User: The target is the sulfur carrier subunit of molybdopterin synthase from Natranaerobiales, and the binder is a nanobody.

Target: MRRVVKVAKVEIRCFATLRDLLPFEAKNGVYKYETRKTTIEGIVEELSLPKDKLHLILKNGVRVELNEPIKDGDRIGLFPPIGGG

Starting nanobody: QVQLQESGGGLVQPGGSLRLSCAASGSTFSDYIMGWYRQAPGKQREQVATIFTDGGPEYADSVKGRFTISRDNAKNTVYLQMNSLKPEDTAVYYCNAIDTMGEEGPTESWGQGTQVTVSS

Predicted structure:
């Protein structure tokens, strides 16, 4: 008997203009959901977030790249170019 | 909420130096992205320098090689060392903090600003 495909419960935290791109269920720029994706790039694609607008990516407060693996309980911060305004 | 207090601004001759400081209130300073921005009269506010949570800096092209951002997490303070100052650097300088781990998502705070004047 094969196990069901593993899902991860993750928290996606978007800053500034990226907040408006999260699903409407998100609150205060934070979207908590379950995913079968295994990398931050996979999550970004699943949520239709614009890769070219991601200047900084944090996993649990640590700067990472799009190819970073994710696991259950991870908190992913997504930040657009900081400045201007 | 993070409260930010800038200091170190003033009047300086071209070619001179100033060091700006920004003290942050808050229990999790190491989770903040800290930055310096400036606004000259009649212009939009622009990024000057940013220091990320891992200590990595980023600079506007106009200040690279002349300005250095640094942070002291033990003192909840970010610094901007400004060398080789030019009249074009005249502006109000603002400290900025982004709390990346806040309970209500990432949040941004600004200081009141400190005036830097480079007299010709």
């Amino acid at each position: 008997m094969r196990r069901v495909v593993k899902v991860a419960k993750v928290e996606i935290r978007c800053f500034a203009t990226l907040r408006d791109l999260l699903p409407f269920e998100a609150k205060n720029g934070v979207y908590k959901y379950e995913t079968r994706k295994t990398t931050i790039e996979g999550i970004v694609e699943e949520l239709s977030l614009p890769k070219d607008k991601l200047h900084l990516i944090l996993k649990n407060g640590v700067r990472v790249e799009l190819n970073e693996p994710i696991k259950d309980g991870d908190r992913i911060g997504l930040f657009p170019p900081i400045g201007g305004g | 909420q993070v409260q930010l207090q800038e200091s170190g601004g003033g009047l300086v001759q071209p070619g001179g130096s100033l060091r700006l400081s920004c003290a942050a209130s808050g229990s999790t300073f190491s989770d903040y992205i800290m930055g310096w921005y400036r606004q000259a009269p009649g212009k939009q506010r622009e990024q000057v320098a940013t220091i990320f949570t891992d200590g990595g800096p980023e600079y506007a092209d106009s200040v690279k090689g002349r300005f250095t951002i640094s942070r002291d997490n033990a003192k909840n303070t970010v610094y901007l060392q400004m060398n080789s100052l030019k009249p074009e650097d005249t502006a109000v300088y603002y400290c900025n903090a982004i709390d990346t781990m806040g309970e209500e998502g990432p949040t941004e705070s600004w200081g009141q600003g400190t005036q830097v004047t480079v007299s010709s």

What is the site like?

Reply: The target's strands offer hydrophobic F15, L56, L58 and F79 alongside R13, H55 and R75. Its loops add G61, R63 and the stretch from P80 to G84, including I82. Numbering is sequential along each chain, with no antibody scheme. All structures and binding effects here are computed, not measured.

User: Taking the best design so far as the parent, is T53S/E58Q/G105D worse at binding?

Reply: Yes, it is predicted to be far worse. In the parent's CDR2, T53 hydrogen-bonds to the target's G61 backbone and E58 to its H55, while G105 in CDR3 grazes the target's R13, N28 and V30. The variant has no reliable pose, and no single edit can be blamed.

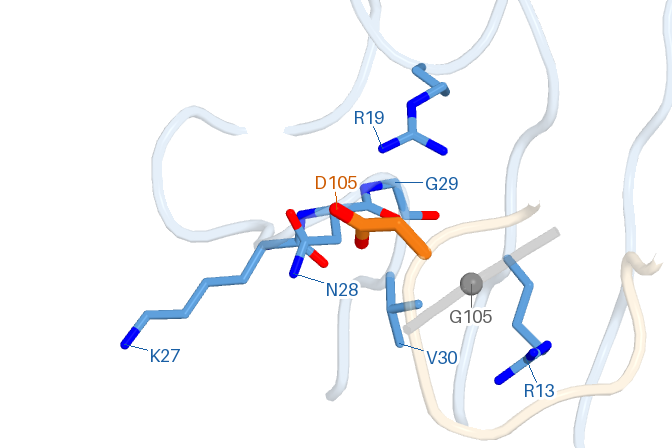
G105D near target R13, N28 and V30, with the old side chain gray, the new one orange and target residues blue. In every panel, a dashed line is a polar contact in that particular model; a bond that most other predictions lack is treated as absent in the text.

User: Does I33V/I98R/E104R sacrifice binding strength?

Reply: Yes, predicted strength falls sharply. The parent's I33 in CDR1 rests against target L56, F79 and I82, and its I98 in CDR3 against F15 and I82; its E104 is peripheral. No dependable pose remains. Shortening one isoleucine and putting a charge in place of the other plausibly spoils this hydrophobic contact.

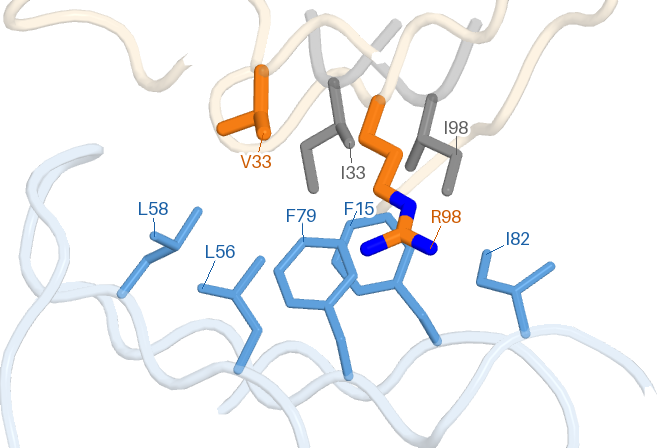
I98R and I33V with target F15, L56, F79 and I82.

User: Does D54N/P106I make the binder stick better?

Reply: No, modelled binding is worse. The parent's D54 in CDR2 only brushes target R63, but its P106 in CDR3 nestles against R13, C14, F15 and F79. The variant's placement is uncertain. Losing either the negative charge or proline's rigid ring could matter.

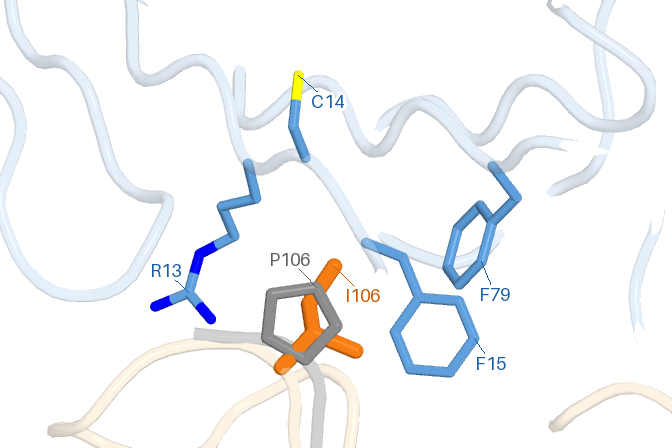
P106I with target R13, C14, F15 and F79.

User: Does T53S alone show enhanced affinity?

Reply: No, predicted affinity is diminished. Serine keeps a hydroxyl like the one available to bond to target G61, yet no clear pose emerges. Threonine's methyl may help hold the local geometry.

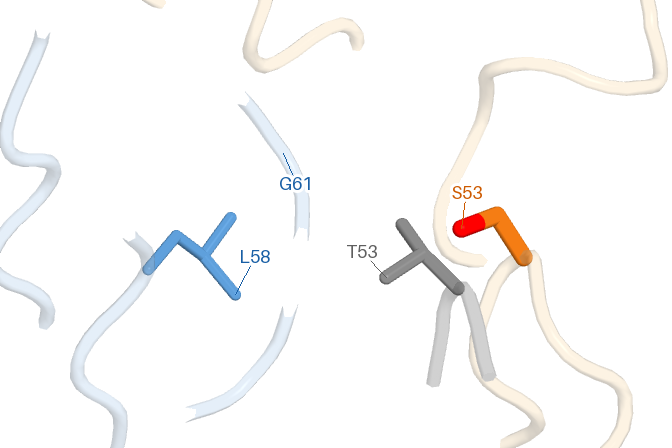
T53S beside target L58 and G61.

User: Is T28S affinity-enhancing, reducing or neutral?

Reply: Neutral, by prediction. Neither residue at this CDR1 position makes steady contact with the target, so the parent stays.

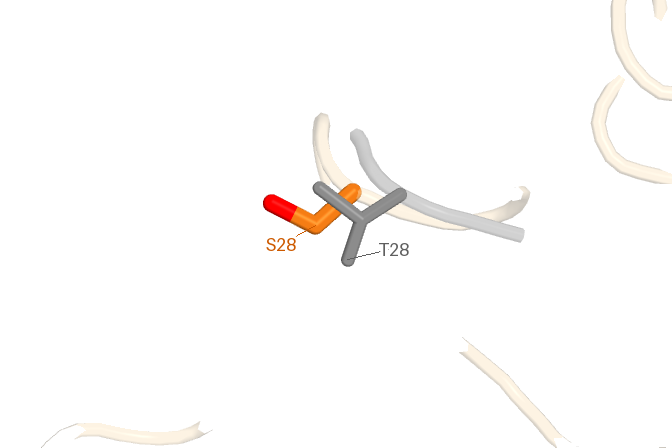
T28S, with no target residue near enough to draw.

User: Which binds more strongly, D54R or the parent?

Reply: The parent, in the prediction. Its D54 lies near target R63, so arginine would bring two positive charges together. That may be why the variant finds no settled pose.

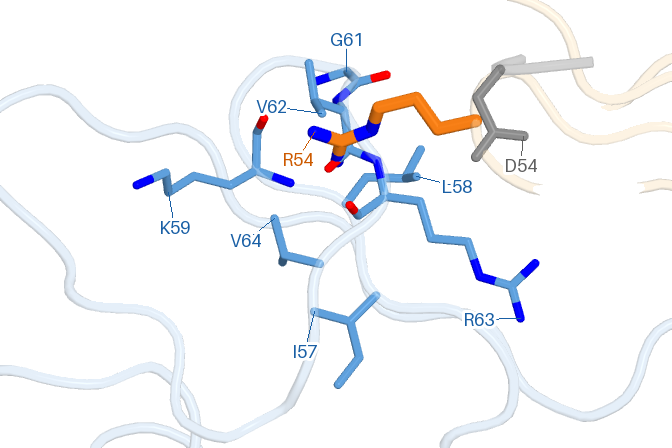
D54R near target K59, G61 and R63.

User: Is T28S/E104G worse at binding than the parent?

Reply: No, it is predicted to be better and becomes the parent. Binder position 28 still has no steady contact, and G104 skims target N28 and V30 just as glutamate does. Since T28S alone is neutral, E104G is the likelier contributor, though the contacts don't show why.

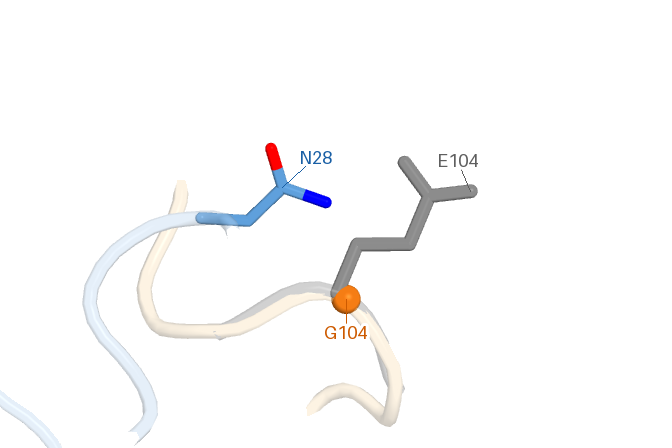
E104G beside target N28.

User: Does I33Y/E103S sacrifice binding strength?

Reply: Yes, the predicted loss is large, with no trustworthy pose. Tyrosine may be too bulky for the space the parent's I33 fills against target L56, F79 and I82. The parent's E103 in CDR3 only grazes target R13, but its removal could also contribute.

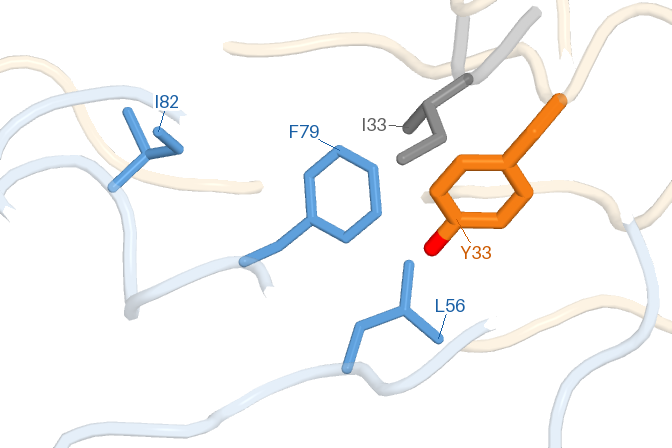
I33Y with target L56, F79 and I82.

User: Does S28T/M101E/G104E make the binder stick better?

Reply: Yes, modelled binding improves, and this becomes the parent. In CDR3, the binder's M101 lies against target N60, G61 and R75, with a backbone hydrogen bond to R13. E101 trades these for a salt bridge with R75. The other edits restore starting residues, so M101E alone separates this design from the start, and the charge pairing probably explains the gain.

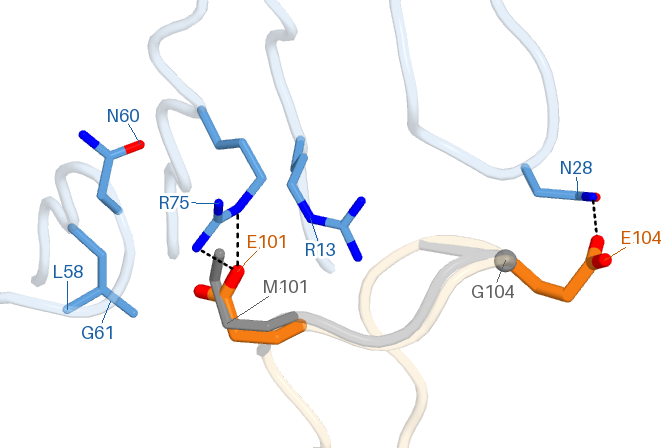
M101E and G104E with target R13, N28, N60, G61 and R75.

User: Does F52Y/E58K/E104G show enhanced affinity?

Reply: Yes, predicted affinity is enhanced, and all three edits carry forward. In CDR2, F52 leans on target L56, whereas Y52 lies against H55 and I82 and hydrogen-bonds to the I82 backbone. The binder's K58 gives up glutamate's bond to target H55 and just brushes I82 and G84, while position 104 stays peripheral.

Elsewhere, binder T50 now meets target I82 and binder D54 forms a salt bridge with R63, though binder P106 loses contact with C14. Tyrosine's added hydroxyl is an attractive explanation, but it isn't tested alone.

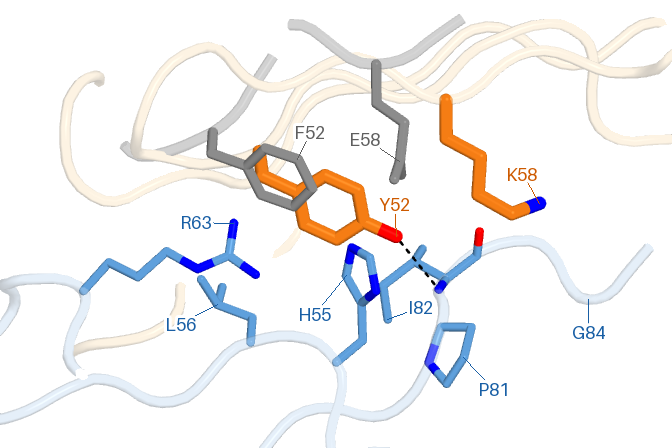
F52Y and E58K with target H55, L56, I82 and G84.

User: Is I33M/G102N/G105N affinity-enhancing, reducing or neutral?

Reply: Strongly reducing, by prediction, and the pose is unresolved. Methionine replaces the branched I33 against the target's hydrophobic patch. The parent's G102 makes a backbone hydrogen bond to target R13, and its G105 lies close by. These CDR3 glycines may permit a loop shape that asparagine disfavors.

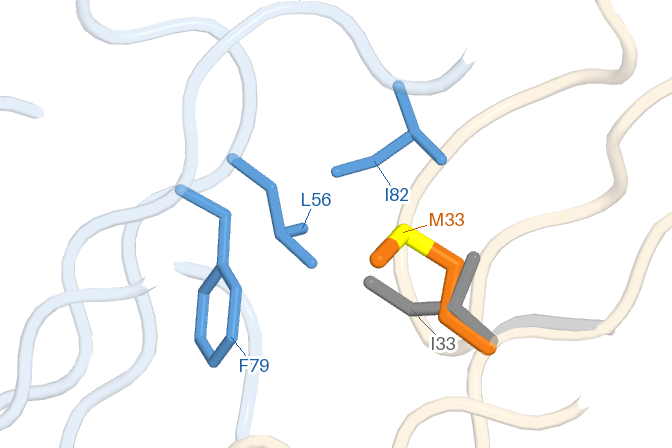
I33M with target L56, F79 and I82.

User: Which binds more strongly, I33V/G102M/E108R or the parent?

Reply: The parent is predicted to, by a wide margin. The edits disturb three of its contacts: I33 on the hydrophobic patch, G102 bonding to target R13, and E108 in CDR3 resting on target F15. With no credible pose for the variant, their effects can't be separated.

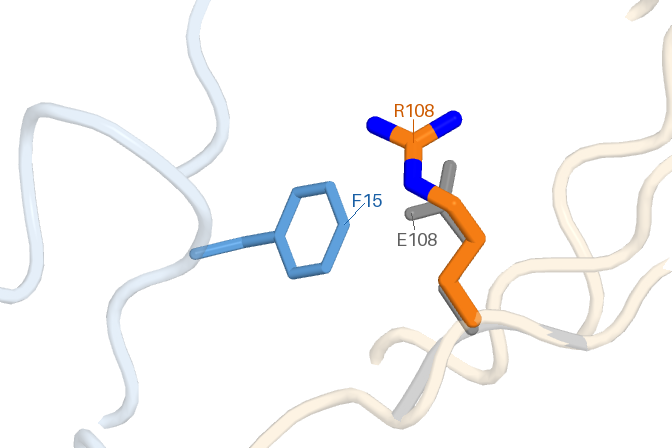
E108R beside target F15.

User: Is T50W/P106W worse at binding than the parent?

Reply: Yes, far worse in the model. The parent's T50 in CDR2 sits against target I82, and its P106 against R13, F15 and F79. Two tryptophans probably overfill these close contacts, and no convincing pose is found.

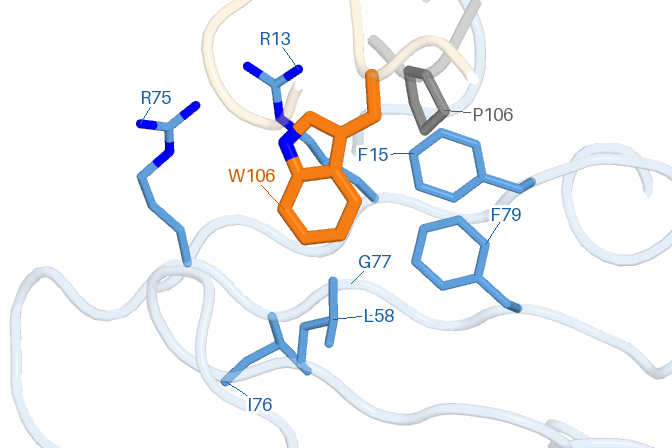
P106W with target R13, F15 and F79.

User: Does Y52D sacrifice binding strength?

Reply: Yes, a great deal of predicted strength is lost. Y52's contacts with target H55 and I82 disappear. The pose shifts, with D52 touching target G83 and hydrogen-bonding to the G84 backbone.

Binder Y37 gains contacts with target A16 and T17, and binder G56 a backbone bond to G84. However, binder I33 leaves target L56, binder Q47 leaves G83, and the salt bridge from binder D54 to R63 breaks. The aromatic ring seems to help seat the whole nanobody.

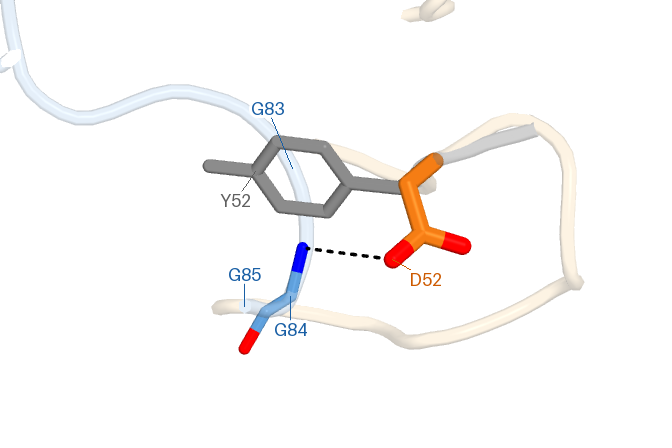
Y52D with target G83, G84 and G85.

User: Does I98E/E108F make the binder stick better?

Reply: No, expected binding is much worse, with no reliable placement. The parent's I98 and E108 both touch target F15, and I98 also meets I82. Glutamate there, like arginine earlier, would put a charge against hydrophobic side chains, though neither is tested alone.

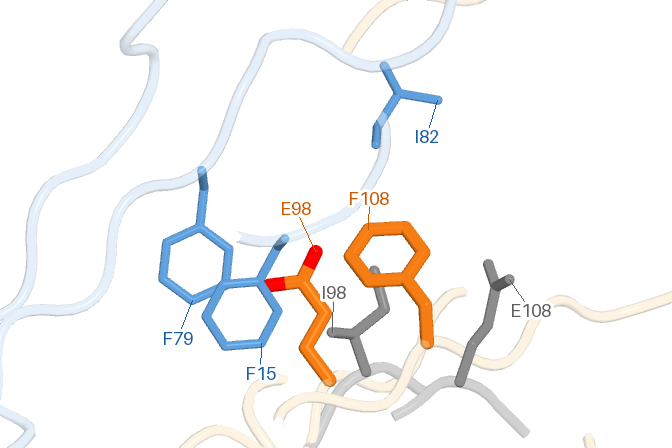
I98E and E108F with target F15, F79 and I82.

User: Does I33A/K58Y/G104Y show enhanced affinity?

Reply: No, predicted affinity is greatly diminished and the pose is undefined. Alanine probably leaves a gap against target L56, F79 and I82. The tyrosines add bulk where the parent only skims the target, at I82 and G84 for K58 and at N28 and V30 for G104.

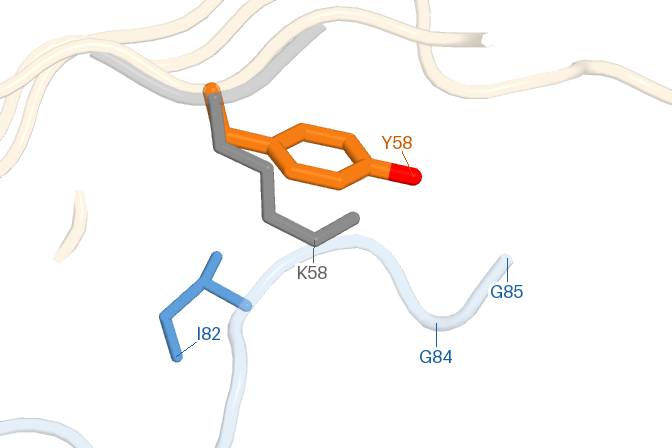
K58Y near target I82, G84 and G85.

User: Is K58S affinity-enhancing, reducing or neutral?

Reply: Enhancing, by prediction, so it is kept. The binder's K58 brushes target I82 and G84, while S58 brushes only I82. Binder T50 gains a hydrogen bond to the I82 backbone, suggesting that the shorter side chain lets this region settle closer.

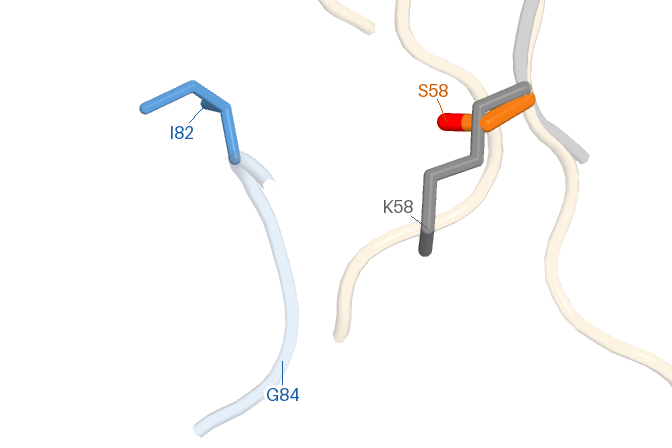
K58S beside target I82 and G84.

User: Which design is best overall?

Reply: The one carrying F52Y/E58S/M101E/E104G relative to the start. It is predicted to bind far better, with a confidently modelled interface.

Final nanobody: QVQLQESGGGLVQPGGSLRLSCAASGSTFSDYIMGWYRQAPGKQREQVATIYTDGGPSYADSVKGRFTISRDNAKNTVYLQMNSLKPEDTAVYYCNAIDTEGEGGPTESWGQGTQVTVSS

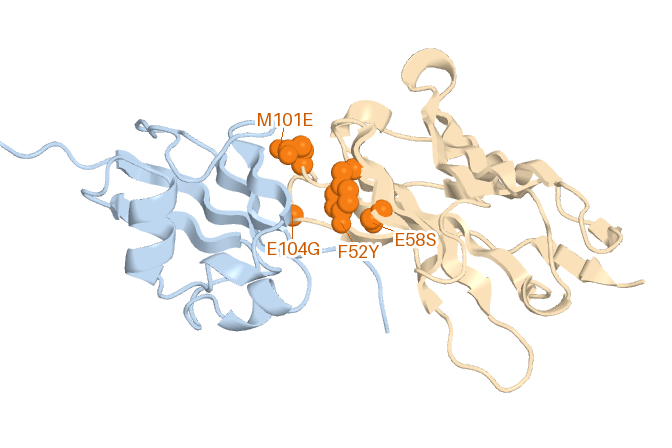
The final complex, with the target pale blue, the binder pale orange and side chains that differ from the start as orange spheres.

User: What does this target want from a binder?

Reply: The predictions favor a snug hydrophobic center: binder I33, I98 and P106 covering target F15, L56, F79 and I82. Binder T100 adds contact with target L58 and F79, E108 with F15, and framework Y37 and Q47 with G83.

Around that center, they favor acidic binder residues facing the target's arginines, D54 for R63 and E101 for R75. They also favor hydrogen bonds to the target's I82 backbone from binder T50 and aromatic Y52, and to target R13 from the backbone of binder T100 and G102. Threonine suits binder position 53, serine suits 58, and glycine probably suits 104.

In the binder, the clearest things to avoid are aspartate at 52, arginine at 54 and serine at 53. Resizing I33, charging position 98, or replacing P106, G102 or G105 also accompanies weaker predicted binding, although that evidence comes only from combined edits.